# Fitting a minibinder to bacterial dihydrofolate reductase

How does a small protein cover a surface that mixes oily side chains with charged and polar groups? Burying hydrocarbon is favorable, but a polar group stripped of water needs a new partner. This site on bacterial dihydrofolate reductase poses that problem across a helix, several strands and the adjoining loops.

Target sequence: MKISLISAVSENGVIGSGPDIPWSVKGEQLLFKALTYNQWLLVGRKTFDSMGVLPNRKYAVVSKNGISSSNENVLVFPSIENALKELSKVTDHVYVSGGGQIYNSLIEKADIIHLSTVHVEVEGDIKFPIMPENFNLVFEQFFMSNINYTYQIWKKG

Starting minibinder, 66 residues: SREARRKLYFEIMEEFRDEFVEEEGRKPNEKDIRQYREFLGPILELRSDDFDPDQFNEVFDSVDRQ

Predicted complex (target, then binder):
Amino acid sequence: MKISLISAVSENGVIGSGPDIPWSVKGEQLLFKALTYNQWLLVGRKTFDSMGVLPNRKYAVVSKNGISSSNENVLVFPSIENALKELSKVTDHVYVSGGGQIYNSLIEKADIIHLSTVHVEVEGDIKFPIMPENFNLVFEQFFMSNINYTYQIWKKG
Amino acid sequence: SREARRKLYFEIMEEFRDEFVEEEGRKPNEKDIRQYREFLGPILELRSDDFDPDQFNEVFDSVDRQ
């Protein structure tokens, strides 16, 4: 099973996803939506509560205490290890969508990292992990918007 | 496959059209669609290991005219 991370980050390394983000960037959300359409998302409980459920995605939510959900597109797992084991039975690709602890746990196992740098500096204590040295930049594009951003794809070499 | 990429492209464009109407209160015009197509093209190329740049524009033009 291929593991991709997807994240938006400020110039000073602060991660954001959903309404707890101190910025709103047109097009960056469209990038996320295009990448994740018909995909499995692996996400921590706090990030899931904040991002909500988009149609045409399936969610693997990591939560020790579980969550109450009747949504057939939402599965809950007690740990990252359990989630990865069960997901490998149903998909060949998963998108890790945060938060910070989930990124920290999985960045060394990732095959691909989709990273959008939003060109602002913001205060925050949750940061994206340092890019491992065995990842190579394979794509980069600047986008002009209400706040400019640069999209990058990194692949493990 | 080429058919799978065409279907994916169509479904993403339908999601864009629905969200555009909700956000802007109007249907996207040809300029709006072209701007999103230019945005989406590189992303779809990188989602598919078998993506052919020459084939992308053919599929994209076919879907946009529906």
């Amino acid at each position: 099973m291929k593991i991709s991370l997807i994240s938006a980050v400020s110039e000073n390394g602060v991660i954001g996803s959903g309404p707890d983000i101190p910025w709103s960037v047109k097009g960056e959300q469209l990038l996320f939506k295009a990448l994740t359409y018909n995909q499995w998302l692996l996400v921590g409980r706090k990030t899931f509560d904040s991002m909500g459920v988009l149609p045409n995605r399936k969610y693997a939510v990591v939560s020790k205490n579980g969550i109450s959900s009747s949504n057939e597109n939402v599965l809950v797992f007690p740990s990252i290890e359990n989630a990865l084991k069960e997901l490998s039975k149903v998909t060949d690709h998963v998108y890790v969508s945060g938060g910070g602890q989930i990124y920290n746990s999985l960045i060394e196992k990732a095959d691909i990292i989709h990273l959008s740098t939003v060109h602002v500096e913001v205060e925050g204590d949750i940061k994206f992990p340092i890019m491992p040295e065995n990842f190579n930049l394979v794509f980069e594009q600047f986008f002009m918007s209400n706040i400019n951003y640069t999209y990058q794809i990194w692949k493990k070499g | 496959s080429r058919e799978a990429r065409r279907k994916l492209y169509f479904e993403i464009m339908e999601e864009f059209r629905d969200e555009f109407v909700e956000e802007e209160g109007r249907k996207p015009n040809e300029k709006d669609i072209r701007q999103y197509r230019e945005f989406l093209g590189p992303i779809l190329e990188l989602r598919s290991d078998d993506f052919d740049p020459d084939q992308f524009n053919e599929v994209f033009d076919s879907v946009d005219r529906q």

Every structure and outcome here is computed, with no laboratory measurement behind it. Each trial mutates the binder that is the running best and is judged against it.

## The binder's second helix

Problem 1. Is Y36T predicted to give a stronger binder, a weaker binder, or no change?

Solution. A weaker binder, by prediction. A large aromatic ring in the second helix gives way to a small, branched side chain. Neither version is placed reliably on the target, so contacts cannot explain the result.

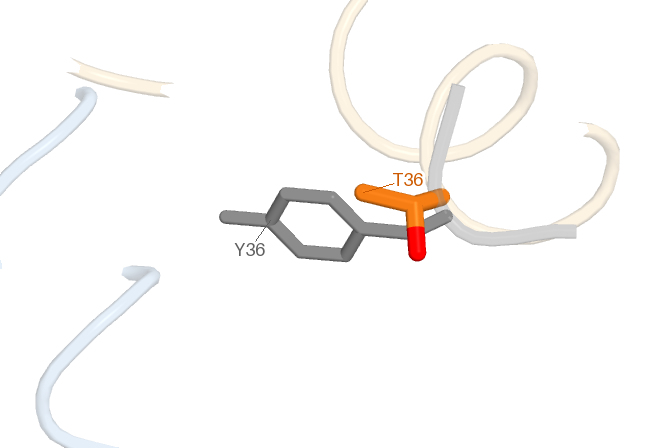
Y36T, with the old binder laid onto the new pose, the old side chain gray and the new one orange; target residues, blue in close-ups, are too distant to draw. These views use one predicted model apiece and draw its polar contacts as dashes; only those that persist from model to model count as bonds in the text.

Problem 2. Would you expect L46P to enhance affinity, reduce it, or be neutral?

Solution. It is computed to be neutral. Proline usually strains a helix, but with both poses uncertain there is no interface to interpret. The start remains the running best.

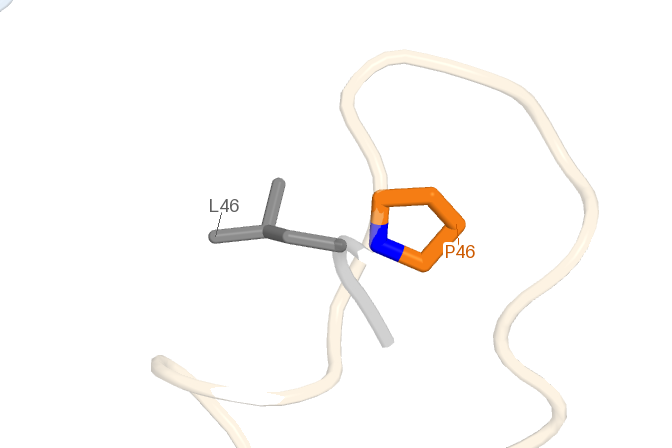
L46P, with the old binder laid onto the new pose and no target residue near enough to draw.

Problem 3. Suppose your budget covers only variants that improve predicted binding. Does F39V qualify?

Solution. It qualifies; predicted binding goes up. The binder now takes a definite pose, with V39 against L31 of the target's helix and F139, Q141, F143 and Y151 of its strands. Valine plausibly fits a space too tight for phenylalanine. F39V is carried forward.

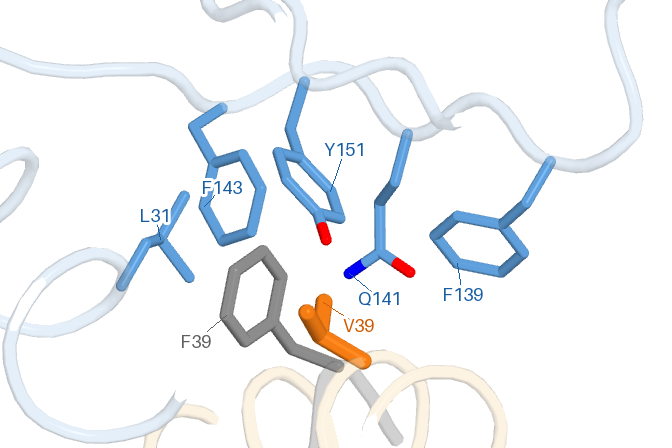
F39V beside target L31, F139, Q141, F143 and Y151, with the old binder laid onto the new pose.

Problem 4. Sort L46S by predicted binding: stronger, weaker, or no change?

Solution. Far stronger, in the model. Binder L46 rests against target I112 and I153 and hydrogen-bonds through its backbone to target K2, whereas serine only grazes target L35, H93, Y95, I112 and H114.

The gains appear elsewhere: binder I12 reaches target A34, and binder F16 and I43 reach target L31, although binder E24 leaves target K26. Removing bulk may let both helices settle more closely. L46S joins F39V in the running best.

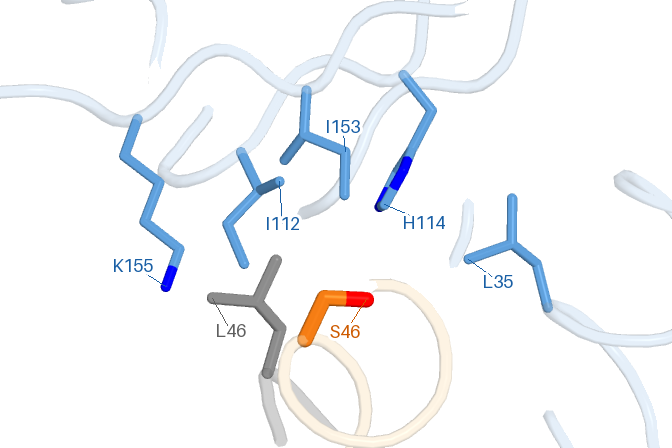
L46S among target L35, I112, H114, I153 and K155.

Problem 5. Categorise the predicted effect of V39K: affinity-enhancing, affinity-reducing, or affinity-neutral?

Solution. Predicted affinity is greatly reduced. Valine sits among target L31, F139, F143 and Y151, and with lysine the binder no longer docks convincingly. A long, charged side chain is probably costly to bury in this oily hollow.

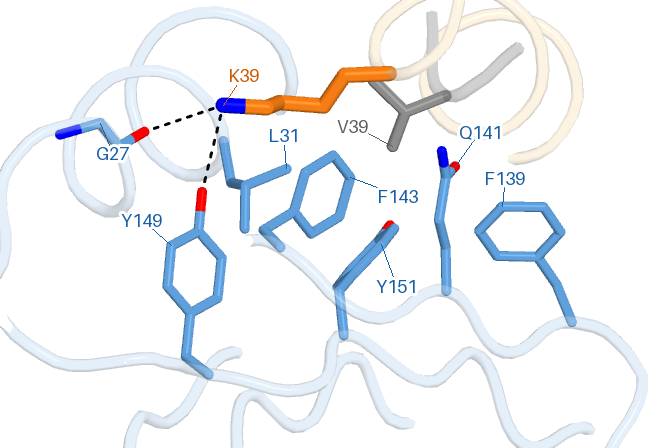
V39K with nearby target residues including L31, F139, F143 and Y151.

## Around the target's helix

Problem 6. Only gains in predicted binding get funded. Does E19D with I43V qualify?

Solution. It doesn't; predicted binding is flat. In the binder's first helix, D19 keeps the salt bridge to target K33 and contact with target L30, but stops packing against that lysine. Binder V43 loses target L31 while holding target A34, L35 and Y151. Together, these shortenings seem tolerable.

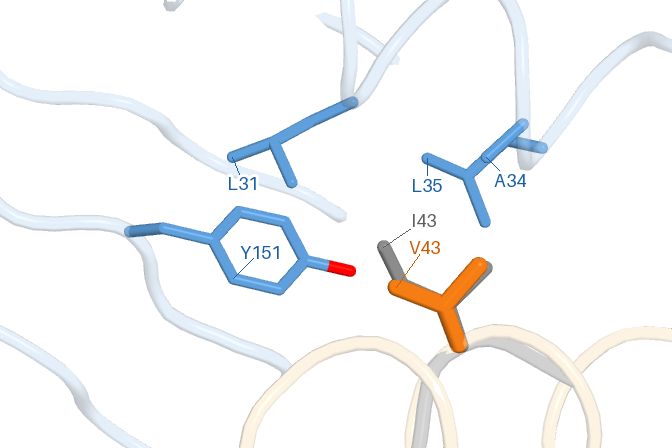
I43V beside target L31, A34, L35 and Y151.

Problem 7. Which bin do you expect for I43M: stronger binder, weaker binder, or no change?

Solution. No change is predicted. Flexible, oily methionine covers target L31, A34, L35 and Y151 as isoleucine does. Target A34 gains contact with binder F16 but loses its hydrogen bond from binder R47, and binder E38 bonds to target Q141, with no net benefit.

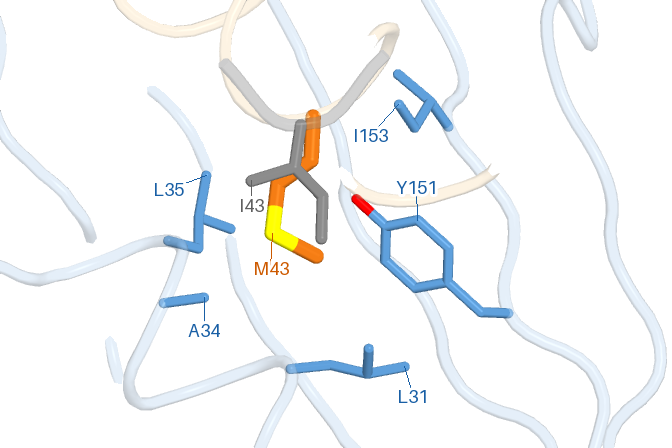
I43M beside target L31, A34, L35, Y151 and I153.

Problem 8. Is E15D with I43M computed to enhance affinity, reduce it, or leave it alone?

Solution. Computed affinity stays about the same. Binder E15 lies against target Y37 and pairs with target R57, while the shorter aspartate holds neither. Methionine again preserves the packing at binder position 43, and binder R47 again loses its bond to target A34. The salt bridge appears dispensable in this combination.

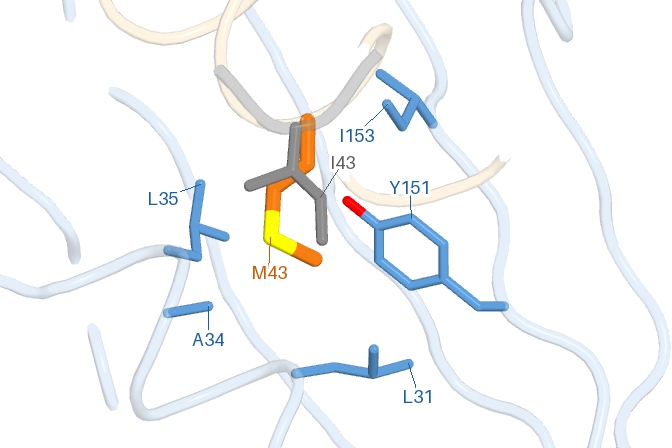
I43M, from the pair with E15D, near target L31, A34, L35, Y151 and I153.

Problem 9. Does E11P with F20A earn a place in a budget reserved for better predicted binding?

Solution. No; modelled binding holds level. Binder P11 still touches target Y37 but cannot make glutamate's hydrogen bond to it, and binder A20 only brushes target L30, which phenylalanine covers.

Binder L8 and E15 also stop packing against target Y37, and binder R47 loses its bond to target H93. New contacts from binder E23 to target K26, and from the binder's V39 backbone to target Q141, may compensate.

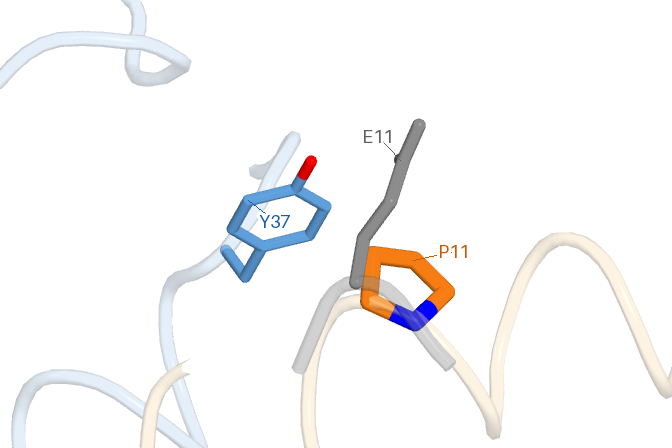
E11P next to target Y37.

## The polar rim

Problem 10. Place E38N by its predicted binding: stronger, weaker, or unchanged?

Solution. Unchanged, by prediction. Glutamate and asparagine at this second-helix position both merely skim target F139 and Q141, so the negative charge probably contributes little.

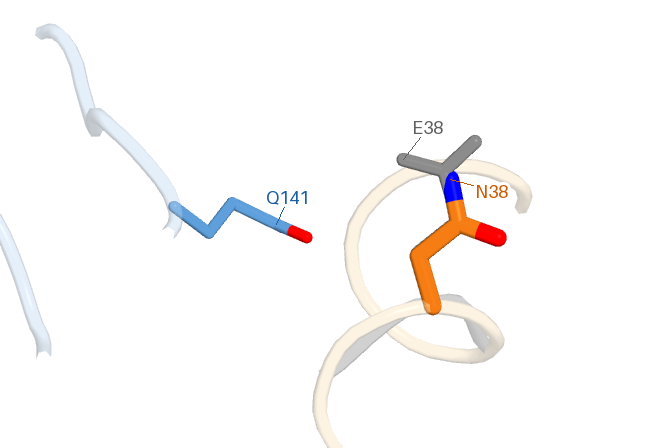
E38N next to target Q141.

Problem 11. How would you categorise E38R for predicted affinity: enhancing, reducing, or neutral?

Solution. Neutral, in the calculation. The longer arginine lies against target Q141, which glutamate hardly reaches, while binder Q35 loses a hydrogen bond to the backbone of target F142. The changes may offset each other.

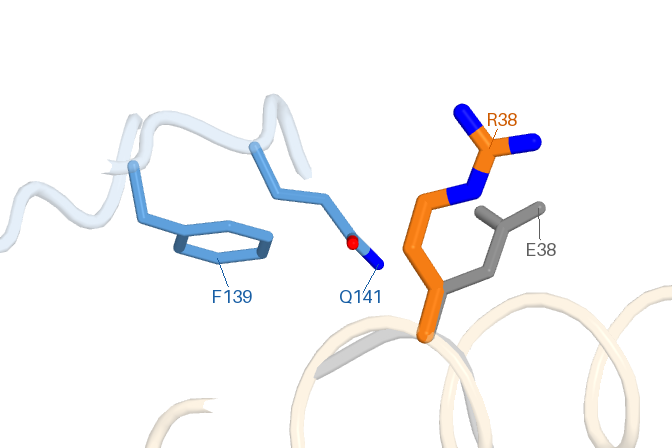
E38R beside target F139 and Q141.

Problem 12. If you pay only for improved predicted binding, do you order E23Q?

Solution. You don't; predicted binding is flat. Both side chains hydrogen-bond from the first helix to the backbone of target G27, so that bond seems to need no charge. Glutamine adds contact with target L30, and binder E38 bonds to target Q141. The running best still carries only F39V and L46S.

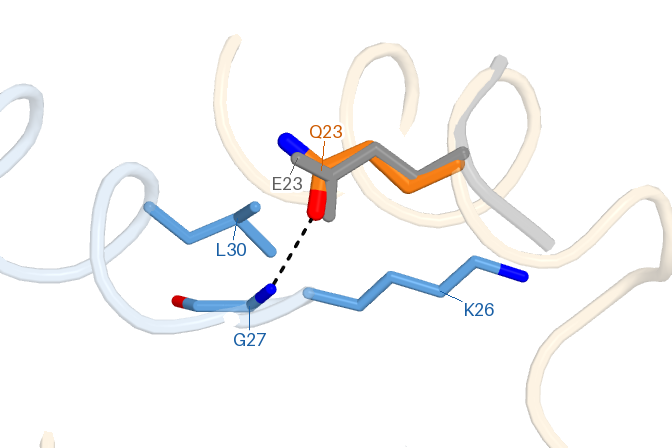
E23Q beside target K26, G27 and L30.

## The end of the target's helix

Problem 13. Sort R47W: is the expected result a stronger binder, a weaker binder, or no change?

Solution. A far weaker binder is predicted. From the second helix, binder R47 hydrogen-bonds to the backbone of target A34, L35 and Y37 and lies against target L35 and Q39. Arginine suits such a helix end, where carbonyl oxygens are exposed.

Tryptophan touches target L35, H93 and Y95 and bonds to that tyrosine, but makes none of those backbone bonds, a likely reason for the drop. Binder F16, I43 and D49 also lose target L31, A34 and K2, respectively.

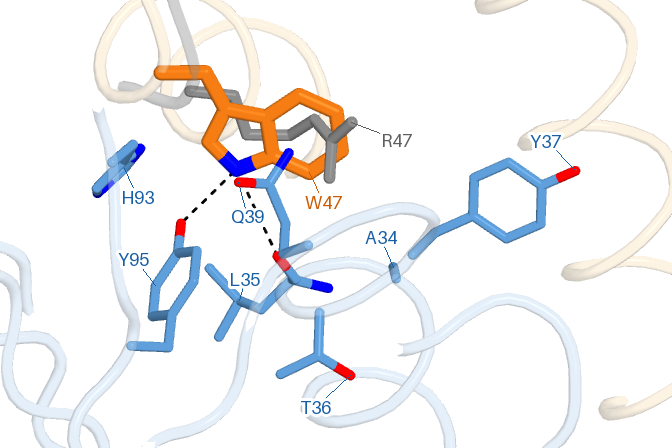
R47W among target A34, L35, T36, Y37, Q39, H93 and Y95.

Problem 14. Is L8A with S46A predicted to be affinity-enhancing, affinity-reducing, or affinity-neutral?

Solution. Affinity-reducing, by prediction. Alanine at binder position 8 gives up leucine's packing against target Y37, while binder A46, like serine, only grazes the target's strands. Binder E38 gains a bond to target Q141. The lost tyrosine contact is a plausible cause, but neither mutation is tested alone.

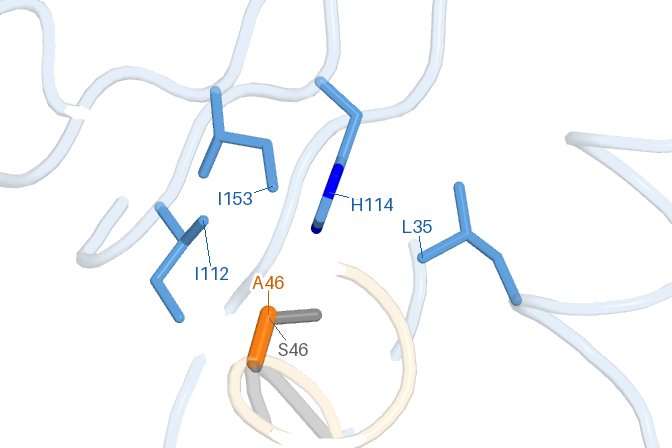
S46A near target L35, I112, H114 and I153.

Problem 15. With funds only for better predicted binders, does I12K make the cut?

Solution. It doesn't; predicted binding falls steeply. Binder I12, in the first helix, covers target A34 and Y37, whereas lysine scarcely meets the tyrosine. Binder L8 and E11 lose that ring too. New salt bridges, from binder E19 to target R57 and binder E23 to target K33, apparently cannot replace the hydrophobic packing.

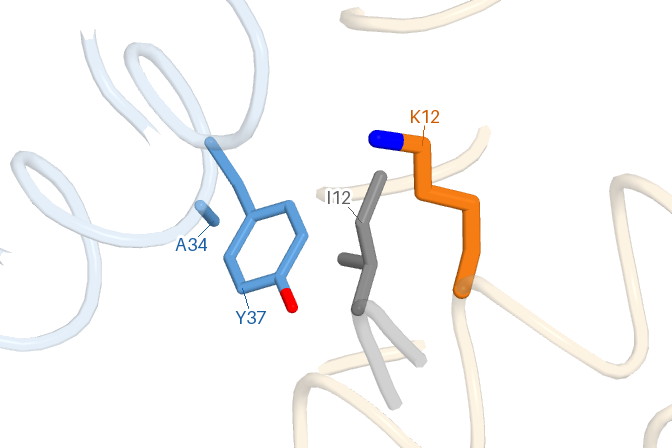
I12K beside target A34 and Y37.

Problem 16. Stronger, weaker, or no change: where does predicted binding land with R47H?

Solution. Far weaker, as modelled. Histidine retains the hydrogen bonds to the backbone of target A34 and L35, but misses target Y37 and Q39, and binder I43 slips off target L31. This site seems to need arginine's reach, and perhaps its dependable positive charge.

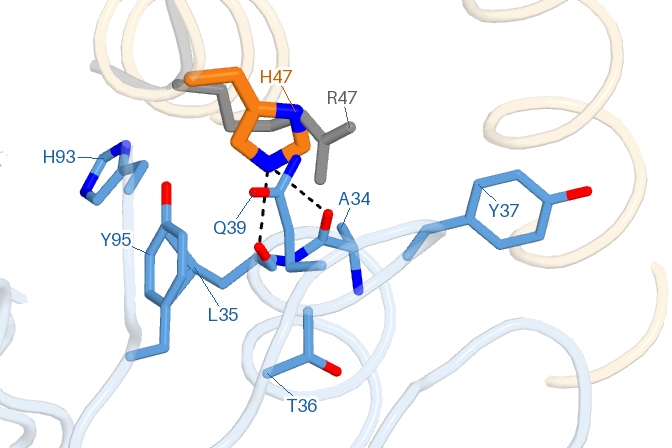
R47H among target A34, L35, T36, Y37, Q39, H93 and Y95.

## The flanks of the target's helix

Problem 17. Does V39I enhance, reduce, or preserve computed affinity?

Solution. It sharply reduces computed affinity. Isoleucine keeps target L31 and F143 and adds target Q141, but loses target F139 and Y151. Binder Q35 loses its bonds to target Q141 and F142, and binder F16 leaves target L31. Even one extra carbon seems too much, consistent with the results for phenylalanine and lysine.

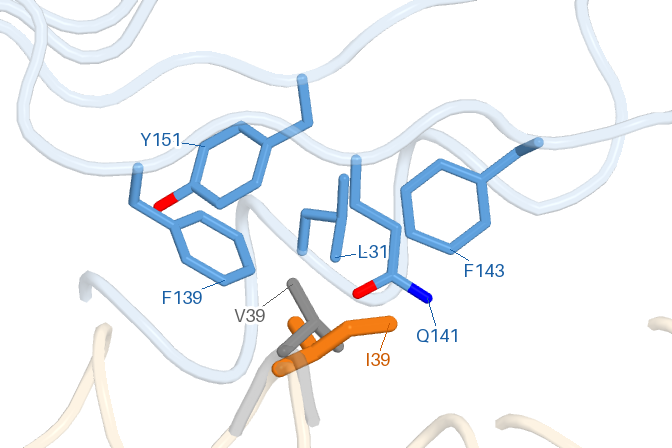
V39I among target L31, F139, Q141, F143 and Y151.

Problem 18. Under the same budget rule, does I12T deliver better predicted binding?

Solution. No; predicted binding goes down. Threonine keeps target A34 but loses target Y37, as does binder L8. Binder F16 trades target L31 for A34, and binder E19 leaves target L30. The penalty is milder than with lysine, perhaps because threonine preserves part of isoleucine's branched shape.

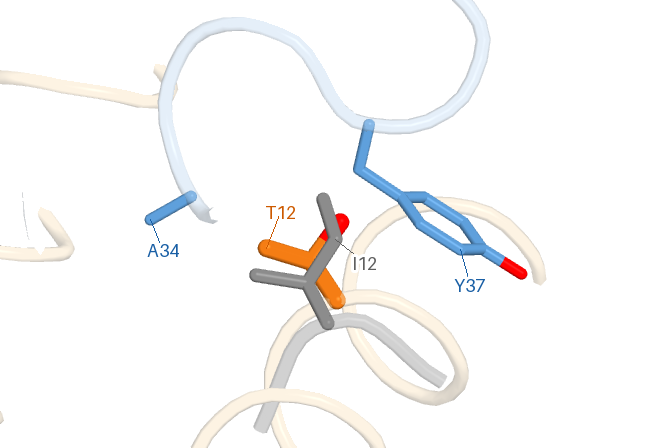
I12T beside target A34 and Y37.

Problem 19. Sort E19A with E38R by predicted binding: stronger, weaker, or no change?

Solution. Stronger, by prediction, and both mutations are kept. Binder A19 still touches target L30 but gives up the salt bridge to target K33, and binder R38 lies against target Q141. Binder E23 gains contact with target K26 and a hydrogen bond to target Q29, while binder Q35 loses its bond to target F142.

E38R alone is neutral, so the gain points to E19A or to the combination. Small, helix-friendly alanine may let the first helix sit better.

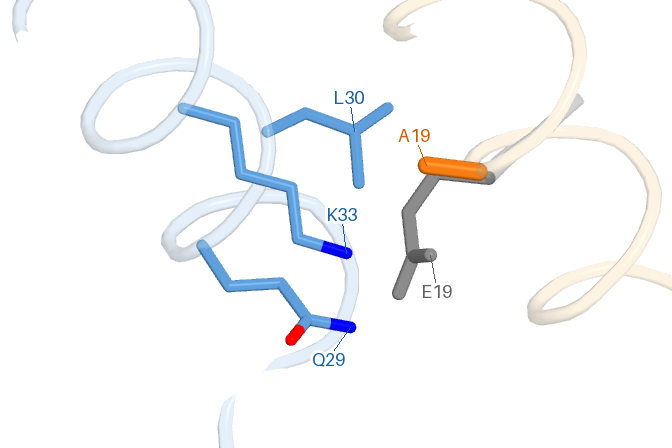
E19A near target Q29, L30 and K33.

## The whole interface

The overall best carries E19A, E38R, F39V and L46S. It ranks far above the start, and its interface is predicted with confidence.

Final sequence: SREARRKLYFEIMEEFRDAFVEEEGRKPNEKDIRQYRRVLGPILESRSDDFDPDQFNEVFDSVDRQ

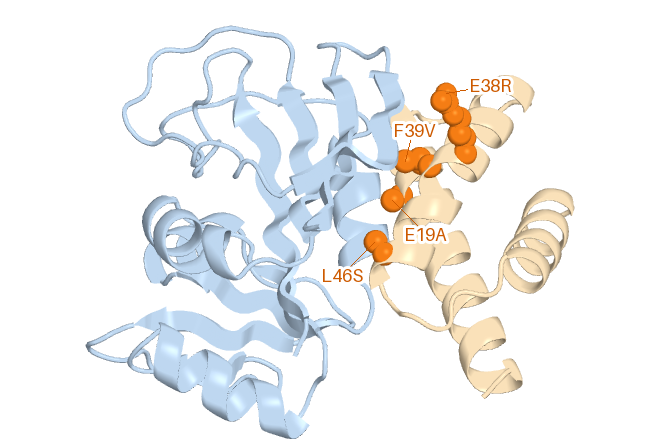
The final complex, with the target pale blue, the binder pale orange and side chains that differ from the start as orange spheres.

So what does this target want? In the binder's second helix, the predictions favor compact valine at 39 for the hollow formed by target L31, F139, F143 and Y151, and arginine at 47 for the backbone at the end of the target's helix. They prefer serine to leucine at binder position 46, and accept isoleucine, methionine or, in a paired mutation, valine at 43.

In the binder's first helix, they favor hydrophobic cover for target A34 and Y37, supplied by isoleucine at 12 and possibly helped by leucine at 8. Binder positions 23 and 38 tolerate the polar swaps tried, and alanine at 19 is favored alongside arginine at 38. The salt bridges from binder positions 15 and 19 appear optional.

The predictions argue against extra bulk or charge at binder position 39, polar or charged side chains at 12, and aromatic substitutes for arginine at 47.